The starting design was a 75-residue minibinder, modelled against a KTSC domain-containing protein from Flavobacterium sp. It sat with a helix and the edge of its sheet against the target, while an aspartate-rich loop reached along one side. All structures and binding effects described here were predicted by computation, not measured.

Target sequence: MKIFYTLLLLFLISNNSYSQNNCDQLPYSFSSYNEALKLVGNAKFSFVDYLNTSKSTVIQGAKYYSCDNKSGFMIIGVNNQRYIHQGVPINVWNNFKTAGSFGSFYNIYIKNNYQLSLK

Starting binder sequence: QSLLERVLELLRKTPNAAFIPMPVARRDDDDDDDDDDPALRSQREAIRELRRRGFRLVSLERRGEYYEAHFEREQ

In silico complex, binder last:
């Protein structure tokens, strides 16, 4: 059963490679907001999280995408517009999720920070 | 002393980094703008001034009823 054990080990290694690949290949700077939305939204990240914003009339959902569990992209709906932020610290994201007012927190700590890097 | 004045005083001593206590906002999720809360207006003014001076919020740590906000000047 040596061959069977070897094939099982190779299978496990292949699965790990799939889970870690795409977000390390994203460019630091993007040609446009639309390119960033497409590439970030379709890339594989090691950490993806979302915010349930059903209590808010201002915020229409938020998702956080991180490769390193330290910093990440955030895609957020605000007043029927979609925005993407880059380099959002994970503890800013974690505090955002527990804010009493998502609109107020966003306006104070995120809105004019963590701008997408454009070429 | 306002939050903005405290920030400006701290930056005279430590021009490249600041640790600022920020009150945790009492929420109103139905409003776009919390102008009725002086603490929230003061926070927005302080952060706007820090951003104008080239600072970035690099971490935010909750300490019960306030955040410890860490700002660093971008290079």
């Amino acid at each position: 059963m040596k061959i069977f054990y070897t094939l099982l080990l190779l299978f496990l290694i292949s699965n790990n490679s799939y889970s870690q690949n795409n977000c390390d290949q994203l460019p630091y700077s993007f040609s446009s907001y639309n390119e960033a939305l497409k590439l970030v939204g379709n890339a594989k990240f090691s950490f993806v999280d979302y915010l349930n914003t059903s209590k808010s009339t201002v915020i229409q959902g938020a998702k956080y995408y991180s490769c390193d569990n330290k910093s990440g992209f955030m895609i957020i709906g605000v007043n029927n517009q979609r925005y993407i932020h880059q380099g959002v610290p994970i503890n800013v994201w974690n505090n955002f999720k527990t804010a009493g007012s998502f609109g107020s927190f966003y306006n104070i700590y995120i809105k004019n920070n963590y701008q997408l890097s454009l070429k | 002393q306002s939050l903005l004045e405290r920030v400006l005083e701290l930056l005279r001593k430590t021009p490249n980094a600041a640790f600022i206590p920020m009150p945790v906002a009492r929420r109103d999720d139905d409003d776009d703008d919390d102008d009725d809360d002086p603490a929230l207006r003061s926070q927005r003014e302080a952060i706007r001034e820090l951003r104008r001076r080239g600072f970035r919020l690099v971490s935010l740590e909750r300490r019960g009823e306030y955040y410890e906000a860490h700002f660093e000047r971008e290079q």

The binder's second strand made backbone hydrogen bonds from Leu57 to target Tyr114 and from Leu60 to target Asn91 and Asn95, and its Arg56 bonded to the backbone of target Gly87. Binder Met22, Ile47, Leu57, Leu60 and Tyr67 gathered around target Tyr109, the last two also covering target Phe105. From the second helix, binder Leu40, Arg44 and Ile47 lay against target Ile108. In the loop, binder Asp30 and Asp34 bonded to target Thr57 and Ser104, respectively.

Every swap was made in the binder. Each candidate was built on and compared with the reference, meaning the best design up to that point.

The L60S/E61A/Y67H candidate's predicted affinity sank far below the reference. The model could not place it reliably, so its new contacts were unknown. Binder Leu60 and Tyr67 had covered target Phe105 and Tyr109, whereas Glu61 had only grazed the target. Smaller, more polar side chains at 60 and 67 plausibly stripped that aromatic patch of its cover, though no swap was tested separately.

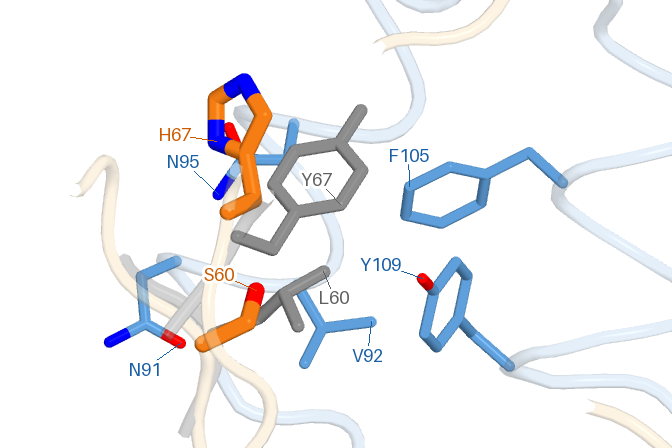
L60S and Y67H laid onto the earlier design's pose near target Asn95, Phe105 and Tyr109, with old side chains gray, new ones orange and target residues blue. The close-ups each come from a single predicted structure, whose polar contacts are dashed; a bond that most other predictions lack is treated as absent in the text.

Given D35L/R44V, the model expected improved binding, and this candidate became the reference. In the binder loop, Asp35 had made no lasting contact, but Leu35 lay against target Val58 and Gly103 and made a backbone hydrogen bond to target Asn107. On the helix, Val44 kept the contact Arg44 had made with target Ile108. Both swaps put a nonpolar side chain near nonpolar target surface, so either could have helped.

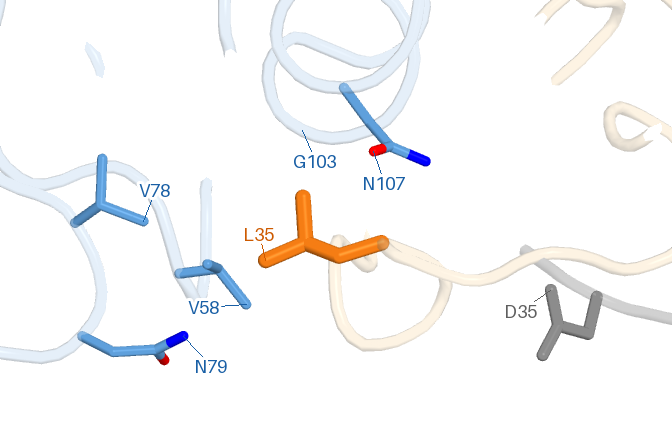
D35L, with the old binder laid onto the new pose, near target Val58, Gly103 and Asn107.

The interface for I47V was predicted to be better than that of the reference, and the swap was carried forward. Binder Ile47 had rested on target Ile108 and Tyr109, while the shorter Val47 only brushed target Ile108 and Asn113. Elsewhere, binder Leu60 gained contact with target Asn95. Losing one carbon may have let the binder settle more comfortably, but the contacts alone did not explain the gain.

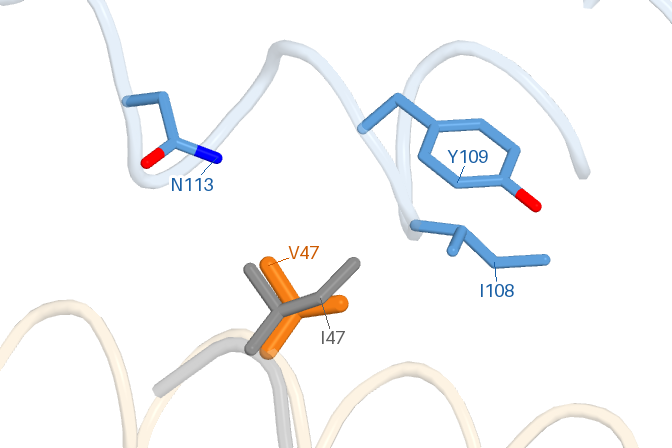
I47V beside target Ile108, Tyr109 and Asn113.

The L60M/A69L candidate's computed affinity stayed about level with the reference, which was retained. Binder Met60 kept the backbone bonds and packing of Leu60 and also reached target Val92. On the third strand, Leu69 met target Tyr109, where Ala69 had made no regular contact. The larger side chains fitted the hydrophobic patch without evident benefit.

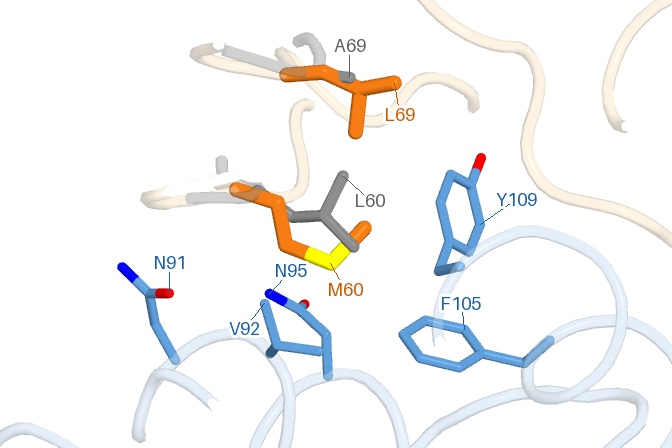
L60M and A69L with target Val92, Phe105 and Tyr109.

Given R27L, the model expected diminished binding. Arg27, in the binder loop, had lightly touched target Gly100 and Ser101, and Leu27 skimmed only the serine. So small a change in contacts explained little. The arginine's positive charge may have helped to organize the very acidic loop.

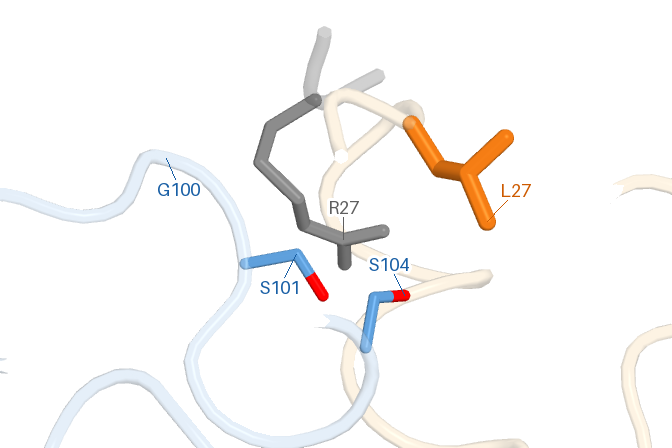
R27L near target Gly100, Ser101 and Ser104.

The predicted interface for R27E/R51M was worse than that of the reference. Faint contacts became firmer at both positions, with binder Glu27 against target Gly100 and binder Met51 against target Asn113, and binder Leu35 added packing with target Asn107. The loss despite these gains fitted a role for the charge of Arg27, although R51M could have contributed.

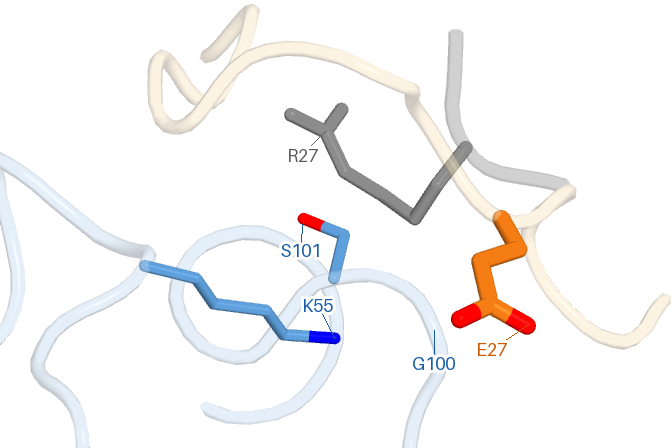
R27E near target Lys55, Gly100 and Ser101.

The D33R/R48Y/S59P candidate's modelled affinity fell far below the reference. No trustworthy bound arrangement emerged, even though all three original residues had been only marginal contacts. Proline was a plausible cause, since it lacks a backbone NH and could distort the binder strand between the hydrogen-bonding Leu57 and Leu60. The charge reversal in the loop and the bulky tyrosine on the helix could not be ruled out.

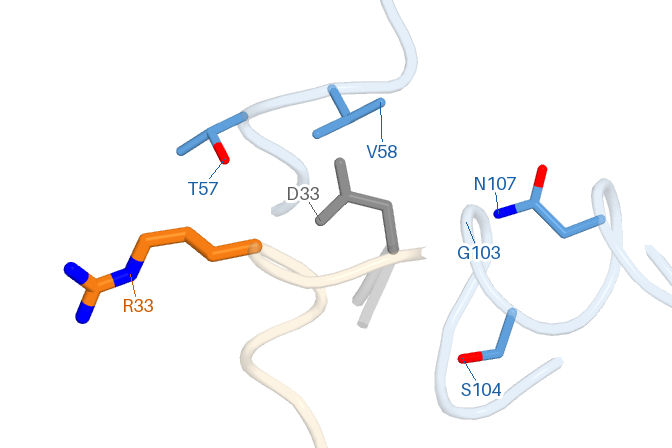
D33R laid onto the earlier design's pose near target Val58, Ser104 and Asn107.

Given D31Y/E61D, the model expected essentially unaltered binding, and the reference stood. Binder Asp31 had grazed target Ser56, Thr57 and Val58, and binder Glu61 had grazed target Asn91. Neither replacement held a consistent contact, which suggested that these side chains contributed little.

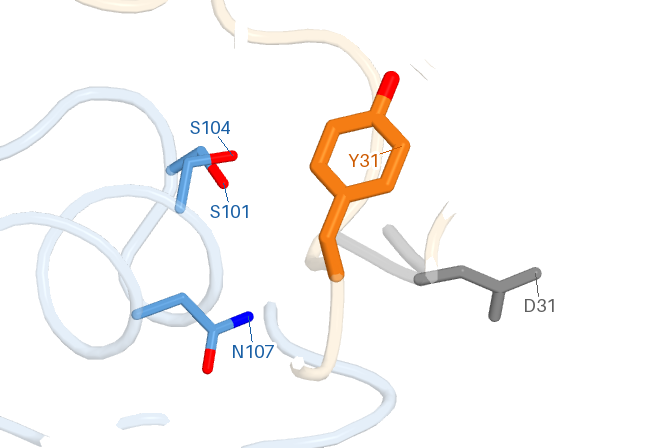
D31Y, with the old binder laid onto the new pose, near target Ser101, Ser104 and Asn107.

The interface for V44R, which restored the starting residue, was computed to be worse than that of the reference. Valine and arginine both lay against target Asn107 and Ile108, so the difference was not in which residues they reached. A compact nonpolar side chain probably suited the target's isoleucine better than a long, flexible, charged one. Made alone, this reversal suggested that Val44 had contributed to the earlier D35L/R44V gain.

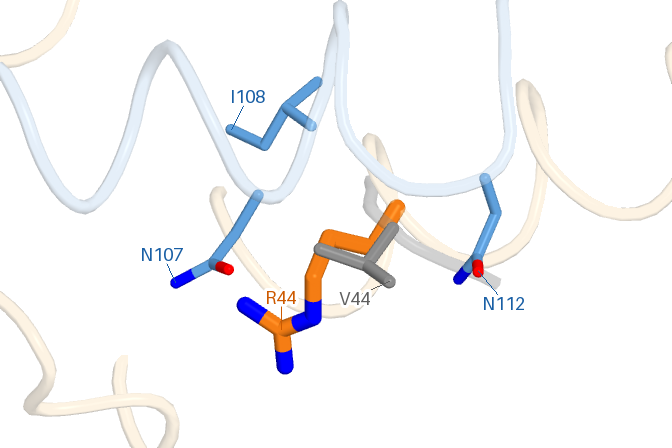
V44R beside target Asn107, Ile108 and Asn112.

The R51T candidate's predicted affinity remained about level with the reference, and the swap was not kept. Binder Arg51 had been in loose contact with target Asn112 and Asn113, and Thr51 formed a hydrogen bond to the latter. A bond at this polar rim may have done little more than replace one to water.

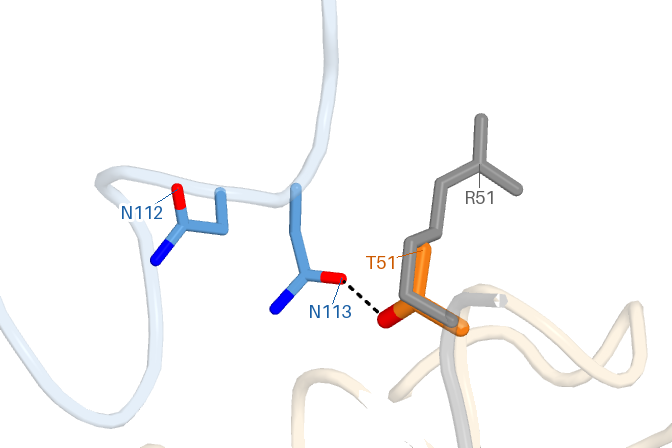
R51T beside target Asn112 and Asn113.

Given D33G/L50I/A69L, the model expected improved binding, and this candidate became the reference. Binder Leu69 reached target Tyr109, unlike the alanine it replaced, and binder Val47 also settled against that ring. Gly33 was as peripheral as Asp33 had been, but its neighbor Asp32 gained a backbone bond to target Asn107, perhaps because glycine freed the loop. Neither leucine nor isoleucine at 50 held a contact, and binder Tyr67 lost touch with target Asn95. No one swap could be credited, especially as A69L had brought no gain alongside L60M.

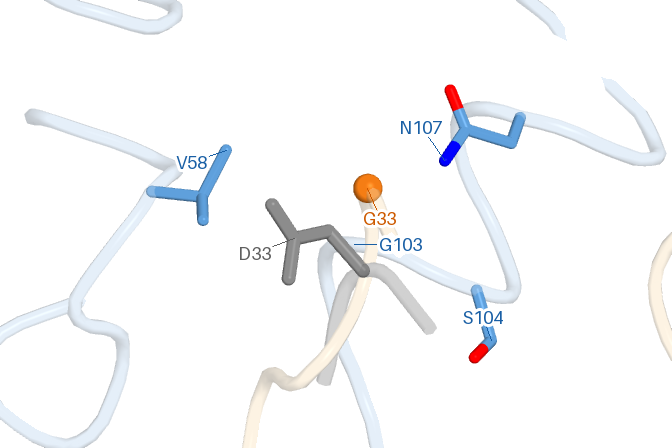
D33G near target Val58, Gly103, Ser104 and Asn107.

The predicted interface for D30Y/L57Q/V58F was far worse than that of the reference. Binder Tyr30 lost the backbone bond from Asp30 to target Thr57 and made only glancing contacts. Binder Gln57 formed hydrogen bonds to target Tyr114 and the backbone of target Tyr109, but gave up the leucine's packing against Tyr109, as did binder Val47. Binder Phe58 stayed marginal, like the valine before it, and the bond from binder Asp32 to target Asn107 disappeared. The new polar bonds apparently could not make up for lost hydrophobic cover and a displaced loop.

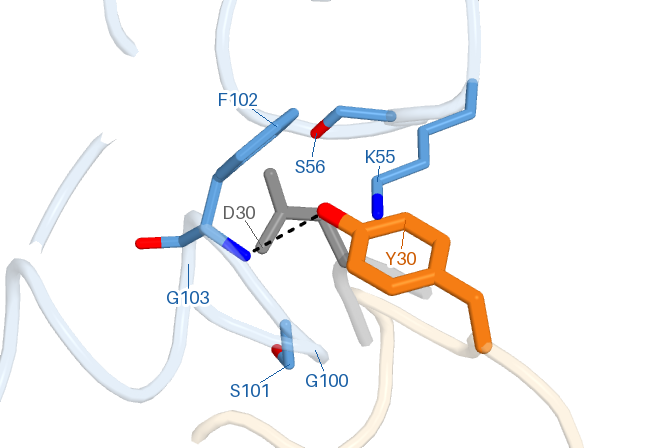
D30Y, with the old binder laid onto the new pose, near target Lys55, Ser56, Ser101 and Gly103.

The L60M candidate's expected affinity stayed about level with the reference, which was unchanged. Binder Met60 preserved the backbone bonds to target Asn91 and Asn95 and the packing against target Val92, Asn95 and Phe105, and added target Tyr109. Binder Ser59 gained a hydrogen bond to target Asn91, while binder Asp32 lost its bond to target Asn107. Leucine and methionine, both hydrophobic and similar in size, appeared interchangeable here.

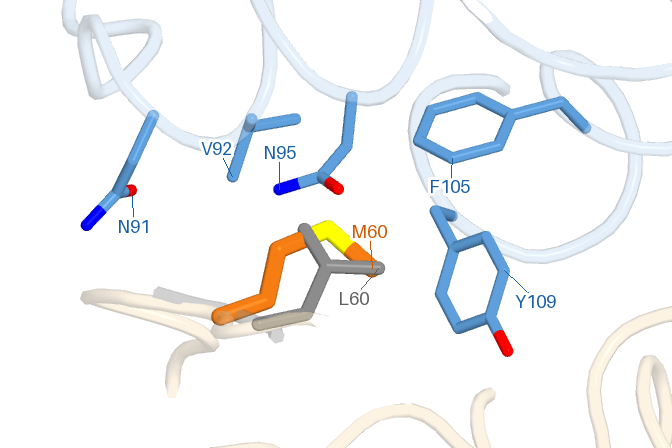
L60M among target Asn91, Val92, Asn95, Phe105 and Tyr109.

Given G33D/V44R/L60M, the model expected roughly unaltered binding, so the reference stood. Binder Asp33 formed a hydrogen bond to target Asn79, where the glycine had only skimmed target Asn107. Arg44 kept the valine's partners, and Met60 again reached target Tyr109. Since V44R alone had been unfavorable in an earlier reference, either the new contacts offset its cost or the preference for valine depended on the surrounding sequence.

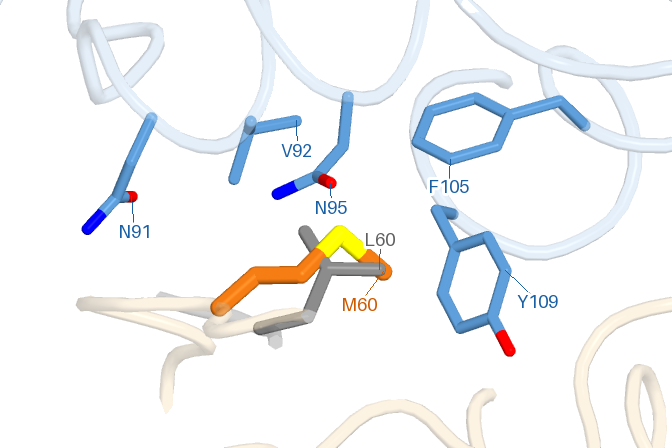
L60M with target Val92, Phe105 and Tyr109.

The interface for D30L/Q43W was predicted to be far worse than that of the reference. The backbone at binder position 30 bonded to target Ser101 instead of Thr57, and binder Asp32 lost its bond to target Asn107. Binder Trp43 met target Ile108 as Gln43 had, but binder Leu40 and Val47 came away from target Ser104 and Tyr109, respectively. The loop may have been rerouted, or the large indole may have nudged the helix off its seat.

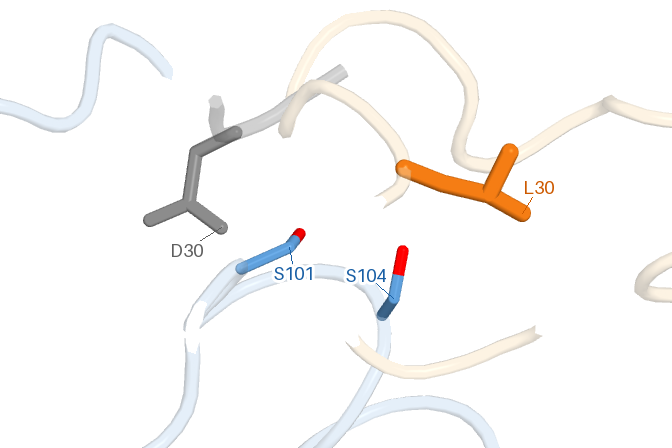
D30L, with the old binder laid onto the new pose, near target Ser101 and Ser104.

The L40Y/R62K candidate's computed affinity dropped below the reference. Binder Tyr40 touched target Ser104 and Ile108 just as Leu40 had, and Lys62 kept only one of the arginine's two faint contacts, that with target Asn95. The loop shifted, with binder Leu35 regaining target Val58, Gly103 and Asn107 as binder Asp32 lost its backbone bond. Tyrosine may have been too bulky, but the contacts gave no clear cause.

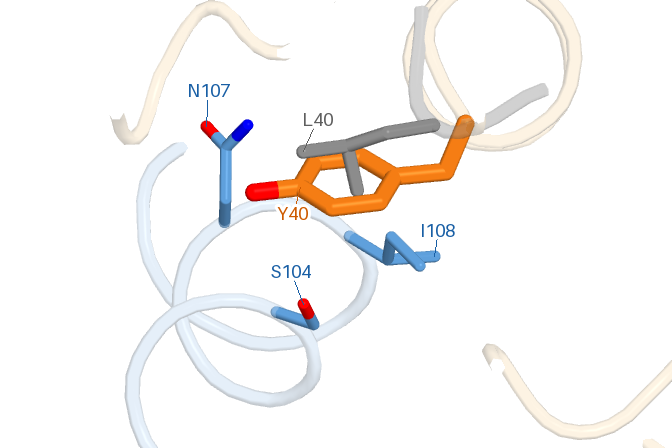
L40Y beside target Ser104, Asn107 and Ile108.

The best design overall was therefore the D33G/L50I/A69L candidate, which carried D33G/D35L/R44V/I47V/L50I/A69L relative to the start. It was predicted to bind far better than the starting design, with a confidently modelled interface. In it, Asp32 was the binder residue that lay against target Val58 and Gly103, rather than Leu35.

Final binder sequence: QSLLERVLELLRKTPNAAFIPMPVARRDDDDDGDLDDPALRSQVEAVREIRRRGFRLVSLERRGEYYELHFEREQ

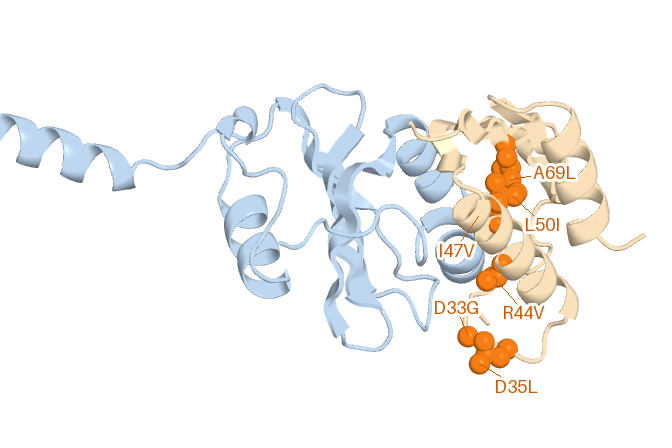
The whole final complex, with the target pale blue, the binder pale orange and side chains that differ from the start as orange spheres.

The predictions favored hydrophobic cover for target Phe105, Ile108 and Tyr109. On the binder's sheet this came from Met22, Leu57, leucine or methionine at 60, Tyr67 and Leu69. On its helix, modest aliphatic side chains did best, with leucine at 40, valine at 47 and, depending on context, valine at 44. The favored designs also kept backbone bonds from binder positions 57 and 60 to target Tyr114, Asn91 and Asn95, and retained Arg27 and Asp30 in the loop, the latter bonded through its backbone to target Thr57.

The predictions disfavored replacing Arg27 with leucine. They also went against candidates with polar residues at 57, 60 or 67, proline at 59, larger aromatics at 40 or 43, or bulky uncharged residues at 30, though each of these came with other swaps. Changes at the peripheral positions 31 and 61, and an extra hydrogen bond from 51, brought no predicted gain.